User: A tryptophan on one strand is the most distinctive residue at this site on my target, a cupredoxin domain-containing protein from Roseobacteraceae. What does a nanobody need to bind there?

Target: MRKLTDTINRRVFGALLGAKLGVLATGASAYTRSLNQRSQAHTVTIKRFRFVPEHLEIKVGDIVEWVNEDNAPHTATEDNVVWDTGNLEKSEWAQIEFKEAATYNYICAYHPHMKGTLTVLA

Starting nanobody: QVQLVESGGGSVQAGGSLRLSCAASGSISSINAMAWFRQAPGKGREGVAVIRVLPRYADAVKGRFTISQDNAKNTLYLQMNSLKPEDTAMYYCAASTSSGVFSLDRLPDKMDYWGQGTQVTVSS

Computed backbone of the complex, before any changes:
Amino acid sequence: MRKLTDTINRRVFGALLGAKLGVLATGASAYTRSLNQRSQAHTVTIKRFRFVPEHLEIKVGDIVEWVNEDNAPHTATEDNVVWDTGNLEKSEWAQIEFKEAATYNYICAYHPHMKGTLTVLA
Amino acid sequence: QVQLVESGGGSVQAGGSLRLSCAASGSISSINAMAWFRQAPGKGREGVAVIRVLPRYADAVKGRFTISQDNAKNTLYLQMNSLKPEDTAMYYCAASTSSGVFSLDRLPDKMDYWGQGTQVTVSS
């Protein structure tokens, strides 16, 4: 099962024939996001060097937003880097839609003792 | 290339409502985020609302303004309720081809395309 993320610029991937990565960017256009009326949105707040909530369950098609409330920079980086928010400075956020059922463990890349789990149910 | 055309601006009494529209055309498949900005006389341009998957709002407009999209019409909206005189500004639609991390403080740096603006005037 391949894991997909919307956070990567898909036009760049048109030039990368034969990619063998464990991470695939979707080749579909991301012009307008569908309204999320069937999907649920979930927020993980990063504060005091913790992911809140630390353990999150969502359904396929749901969206997770990580928002950093610390002064220190943080990431949410899946253990095999199949998805990554990138660097979040204070008050920055990133949003990832999860399109496949899976269980993920993730950390902050700067502070590996900061751990979270995300379970995506079918 | 992307073209953005705003409409729906005008004059309204304090407490009133307006809905702004932004029609997008051209190479719109490259857009990853859309936003509304405003600029009052003598002030810098500031981010009002941005949408990728979920919307985010400036503190000054939370609970009063709603950003939304109609994909069938390639149109971005800003529903503006409970308007105040301090909402008086030129409002701009903008679009970004960037992905990843966003913030309201540096939102203009992420925008690749801008509309011409539509004036909103709120009288007391």

Reply: The starting nanobody has no reliably modelled position on the target. Every structure here, and every gain, loss or neutral effect, is a computational estimate rather than a measurement. Residues are numbered sequentially along each chain, not by an antibody scheme.

User: Each step builds on the best design so far. Following N32D/V101K, how does the binder compare with the start?

Reply: It is predicted to bind worse. The swaps put a negative charge in CDR1 and a positive one in CDR3, but neither design has a dependable pose, so contacts cannot explain the drop. The start stays.

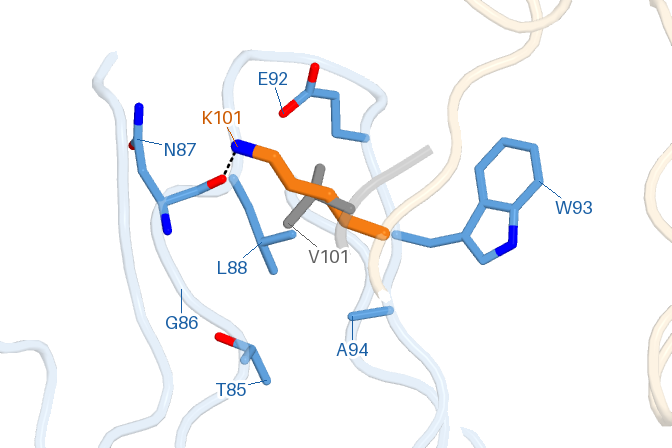
V101K near target L88, E92 and W93, with the old side chain gray, the new one orange and target residues blue. Here and below, any dashes link polar atoms that lie close in one sampled model; the text goes by what most predictions agree on, which may be fewer bonds.

User: If we make R52G, do we lose affinity?

Reply: No, predicted affinity rises sharply, and the swap is kept. The binder now has a defined pose, with G52 in CDR2 grazing target A30, Y31, S34 and Q95. Glycine offers little contact itself, so removing the long, charged arginine probably lets the loop approach.

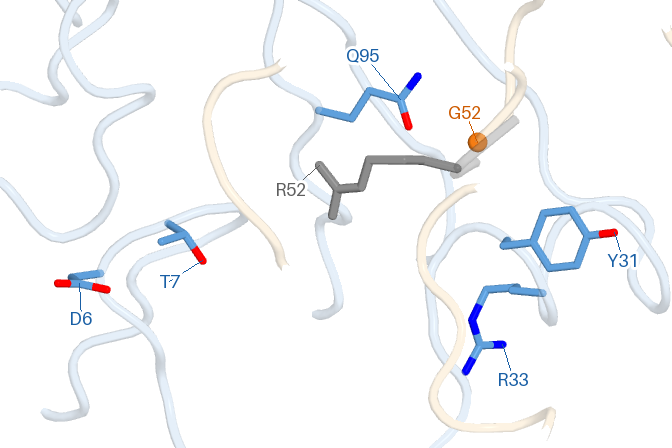
R52G with target Y31, R33 and Q95.

User: True or false: V53L/S99W changes binding very little.

Reply: False; modelled binding deteriorates greatly. In CDR2, V53 rests against target A30, S34, A41, I63 and Q95. With leucine the binder shifts toward target I96 and E97, and its residues 53 and 54 make backbone hydrogen bonds to target Q95. In CDR3, W99 brushes target K20 and A30, where serine had no lasting contact. The new contacts evidently do not compensate, and either swap could be responsible.

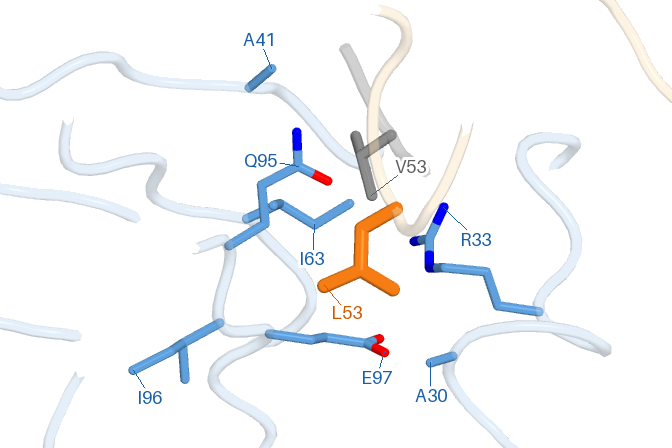
V53L with target I63, Q95, I96 and E97.

User: Would G52L be a stronger or a weaker candidate?

Reply: Much weaker, the prediction suggests. L52 only skims target F13, W93 and Q95, while the pose moves and binder V53 loses its contact with Q95. There seems to be little room for a large side chain here, so glycine stays.

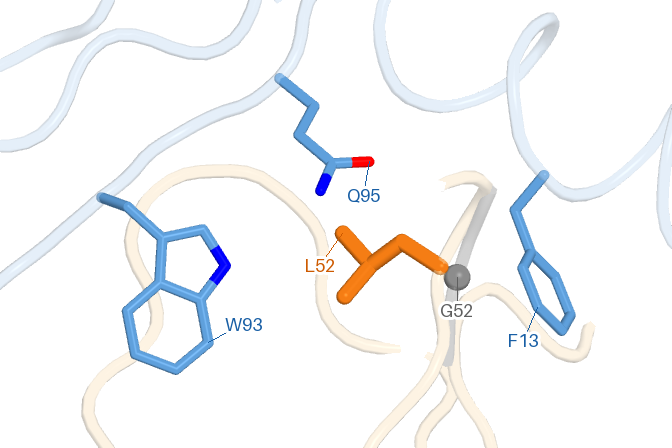
G52L with target F13, W93 and Q95, the old binder laid onto the new pose.

User: Good or bad for binding: L54F/L104M?

Reply: Good, by prediction, and both carry forward. In CDR2, F54 keeps leucine's contacts with target A41 and E65 and adds H42, plausibly because a flat ring covers more of the strand. In CDR3, M104 lies against target W93 as leucine did. The pose shifts, and binder R56 leaves target V67. Neither swap can take sole credit.

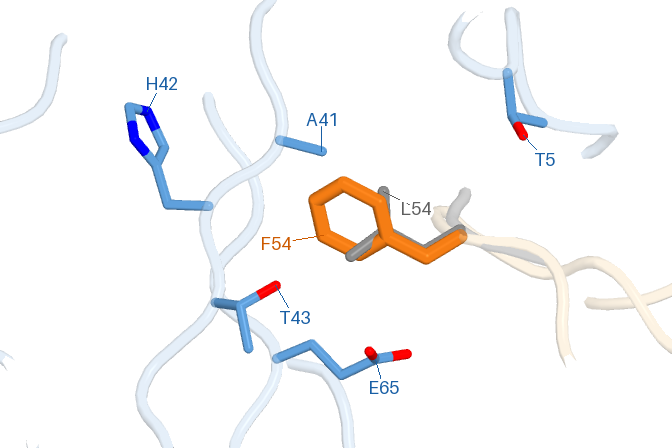
L54F with target A41, H42 and E65, the old binder laid onto the new pose.

User: Following V53I/F102I, how does the binder compare with the best design so far?

Reply: It is predicted to bind far worse, with no trustworthy pose. Beforehand, V53 nestles among target F13, A41, I63 and E65, while F102 in CDR3 presses on target W93 and hydrogen-bonds to it, backbone to backbone. Crowding at 53 or losing the ring at 102 could explain it.

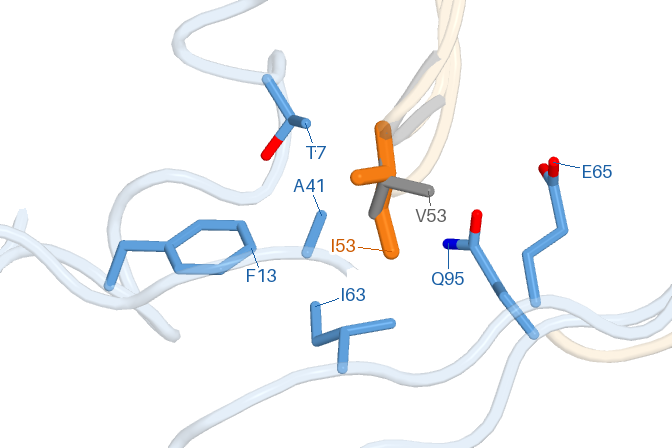
V53I laid onto the earlier pose, with target F13, A41, I63 and E65.

User: Does P55V/V101T cost us affinity?

Reply: Yes, computed affinity falls steeply, and the placement becomes uncertain. P55 in CDR2 has no stable target contact but may shape the loop. V101 sits against target L88 and E92, and threonine's hydroxyl may suit that leucine less than valine's methyl does.

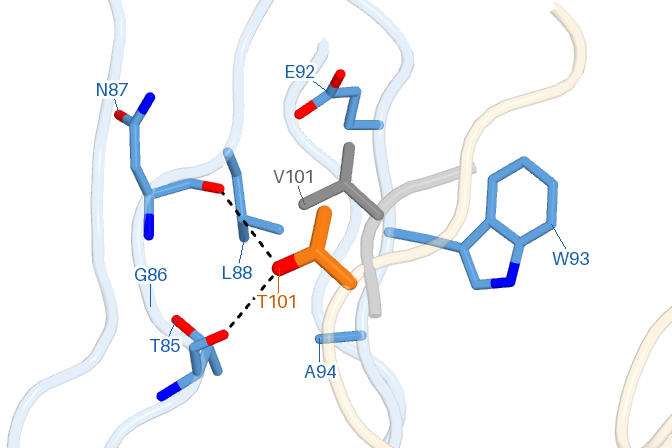
V101T with target L88, E92 and W93.

User: True or false: I31Y/G52F makes little difference.

Reply: False; predicted binding is far poorer. Position 31 in CDR1 has no consistent contact either way. F52 leans on target Q95, which glycine only grazed, and the pose shifts. I31Y may contribute, but the result fits the trouble with arginine and leucine at 52.

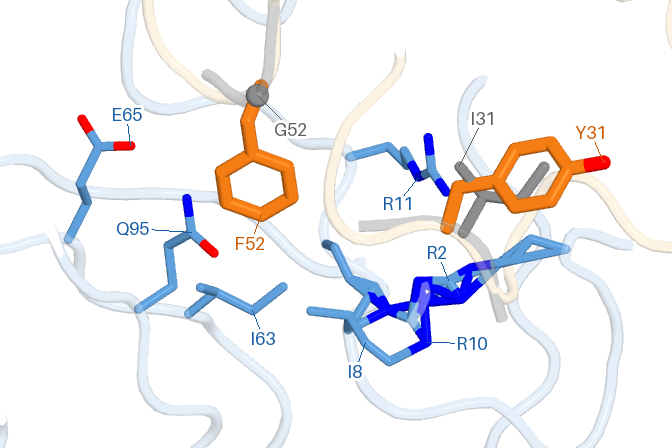
G52F and I31Y with target R10, I63, E65 and Q95, the old binder laid onto the new pose.

User: Is I28T/M104I a stronger or a weaker candidate?

Reply: Weaker, as modelled. Neither residue at 28 in CDR1 holds a target contact. I104 still meets target W93, in a shifted pose. Branched isoleucine may fit the ring less well than flexible methionine, though this step cannot separate the swaps.

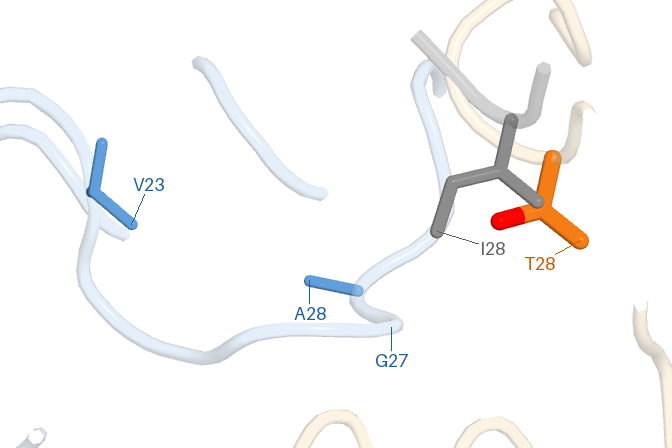
I28T with target V23, G27 and A28.

User: Good or bad: R56K/V101G?

Reply: Very bad for predicted binding. In CDR2, K56 retains arginine's salt bridge to target E65 and its contact with W93. G101 gives up valine's packing against target L88 and E92 and makes a backbone hydrogen bond with W93, in a different pose. Lost packing and a looser loop are plausible causes, but lysine may matter too.

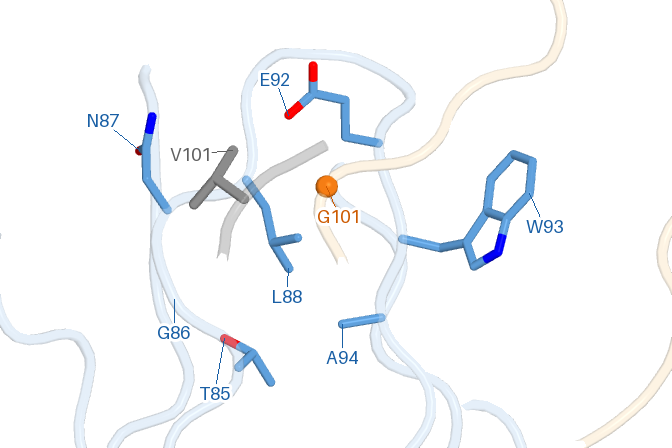
V101G with target L88, E92 and W93.

User: How does the binder compare after D109E?

Reply: It is expected to bind comparably, and the swap is not kept. The pose shifts, but this CDR3 position stays acidic and engages no target residue steadily in either form.

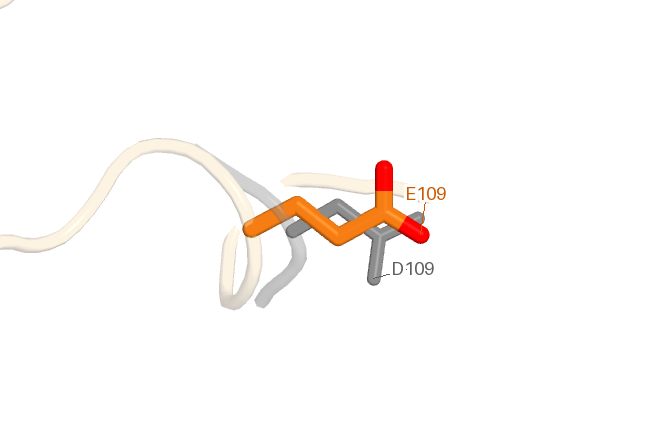
D109E, with no target residue close enough to draw.

User: If we make I28T alone, do we lose affinity?

Reply: No, predicted affinity is about the same, and I28 stays. Again neither residue has a lasting contact, although the pose moves. That points to M104I as the likelier cause of the loss with I28T/M104I.

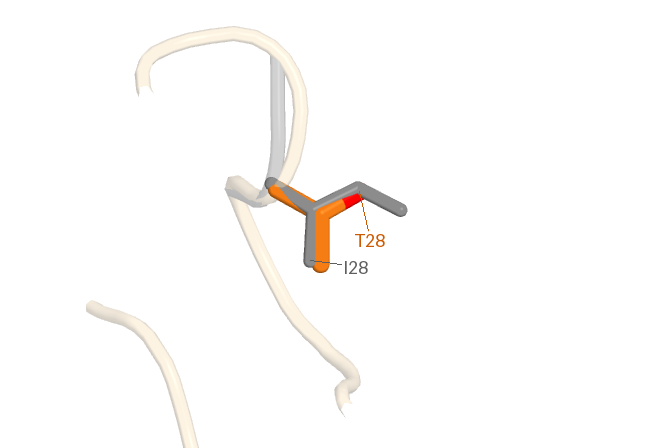
I28T, the old binder laid onto the new pose, with no target residue near enough to draw.

User: True or false: V50E/F102R hardly changes binding.

Reply: False; computed binding drops greatly, and no reliable pose remains. V50 in CDR2 and F102 both lie against target W93. Charged replacements probably suit its broad, mostly nonpolar ring poorly, though their separate effects are unknown.

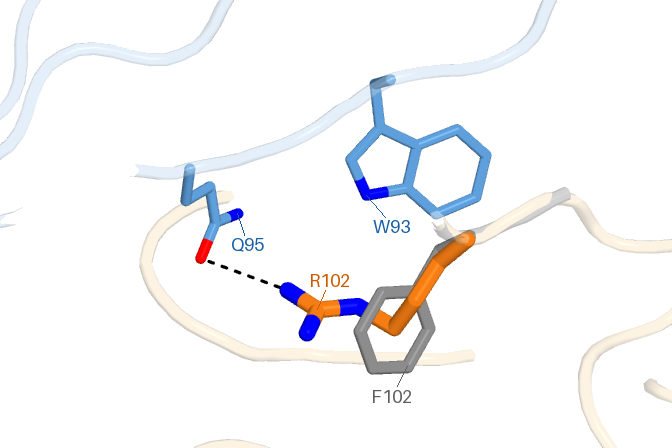
F102R with target W93 and Q95.

User: Would V53L/V101L be stronger or weaker?

Reply: Far weaker, by prediction, with no settled placement. V53 had fitted among target F13, A41, I63 and E65, and V101 against L88 and E92. Both swaps stay hydrophobic, so size or shape is the likely problem at one or both positions.

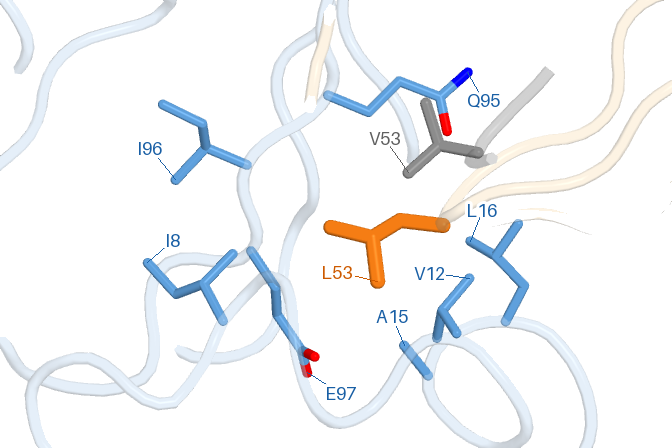
V53L with target V12, L16, Q95 and I96.

User: Good or bad for binding: V53A/S98D?

Reply: Good; predicted binding improves, and both are kept. As the pose shifts, A53 trades valine's side-chain packing for a backbone hydrogen bond to target Q95. A smaller side chain may let the loop settle closer, although L53 made such a bond in a poor design, so the bond alone is not enough. Position 98 in CDR3 has no steady contact before or after, but its new charge could still contribute.

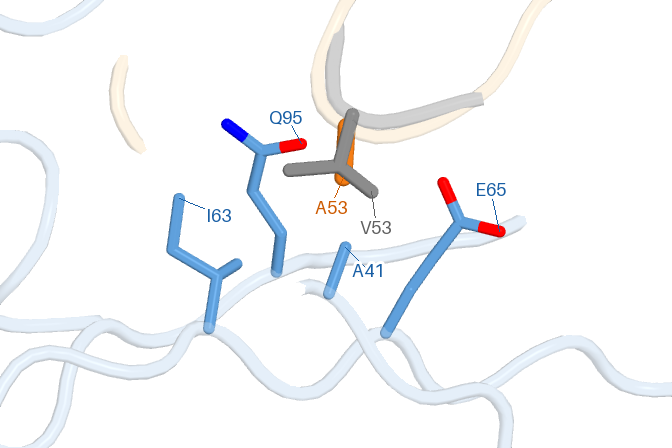
V53A with target A41, I63, E65 and Q95, the old binder laid onto the new pose.

User: Following F54L/M104F, how does the binder compare?

Reply: It is predicted to bind worse. L54 keeps target A41 and E65 but loses H42, while F104 meets W93 as methionine did. In the shifted pose, binder A53 gains target I63 and binder R56 gains target V67, apparently without making up the loss. This fits a useful ring at 54, though M104F may share the blame.

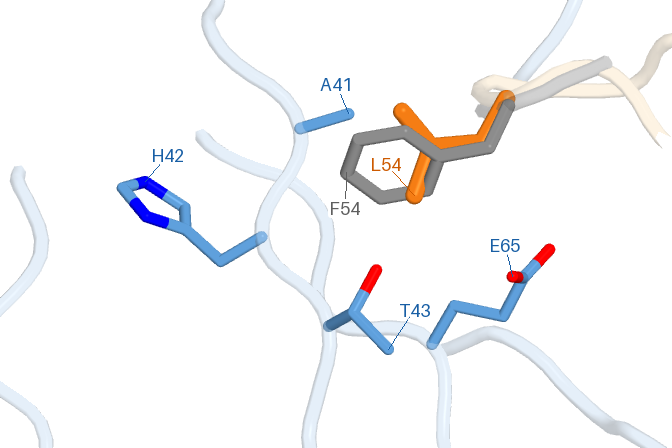
F54L with target A41, H42 and E65.

User: Which design comes out best, and what does this target want?

Reply: The best carries R52G/V53A/L54F/S98D/L104M. It has a confidently modelled interface and is predicted to bind far better than the start.

Its sequence: QVQLVESGGGSVQAGGSLRLSCAASGSISSINAMAWFRQAPGKGREGVAVIGAFPRYADAVKGRFTISQDNAKNTLYLQMNSLKPEDTAMYYCAASTDSGVFSMDRLPDKMDYWGQGTQVTVSS

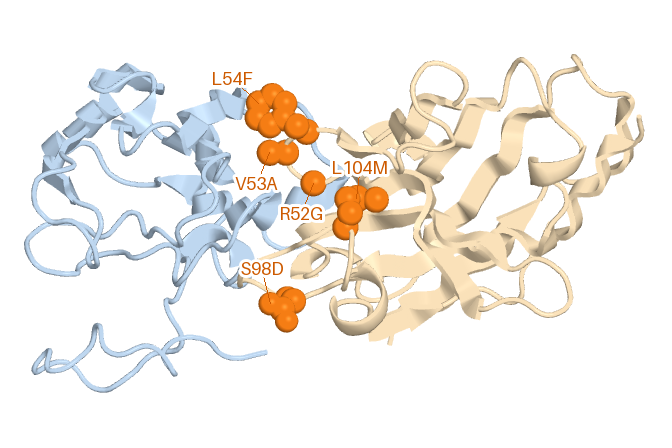
The final complex, with the target pale blue, the binder pale orange and side chains that differ from the start as orange spheres.

The predictions favor surrounding target W93 with nonpolar side chains: binder V50, a flexible M104, and an aromatic F102 whose backbone also bonds to it. Binder R56 touches the same tryptophan and forms a salt bridge with target E65. Nearby, binder V101 fits target L88 and E92, and binder S103 rests on E92. Framework N71 adds a hydrogen bond to the backbone of target L35.

In CDR2, they favor small residues followed by a ring: glycine at 52, alanine at 53 with its backbone bonded to target Q95, and phenylalanine at 54 over target A41, H42 and E65.

They disfavor bulk at 52, anything larger than valine at 53, charge at 50 or 102, isoleucine at 104, and each replacement tried for V101. The case for glycine at 52 is the firmest, since most other preferences rest on paired swaps.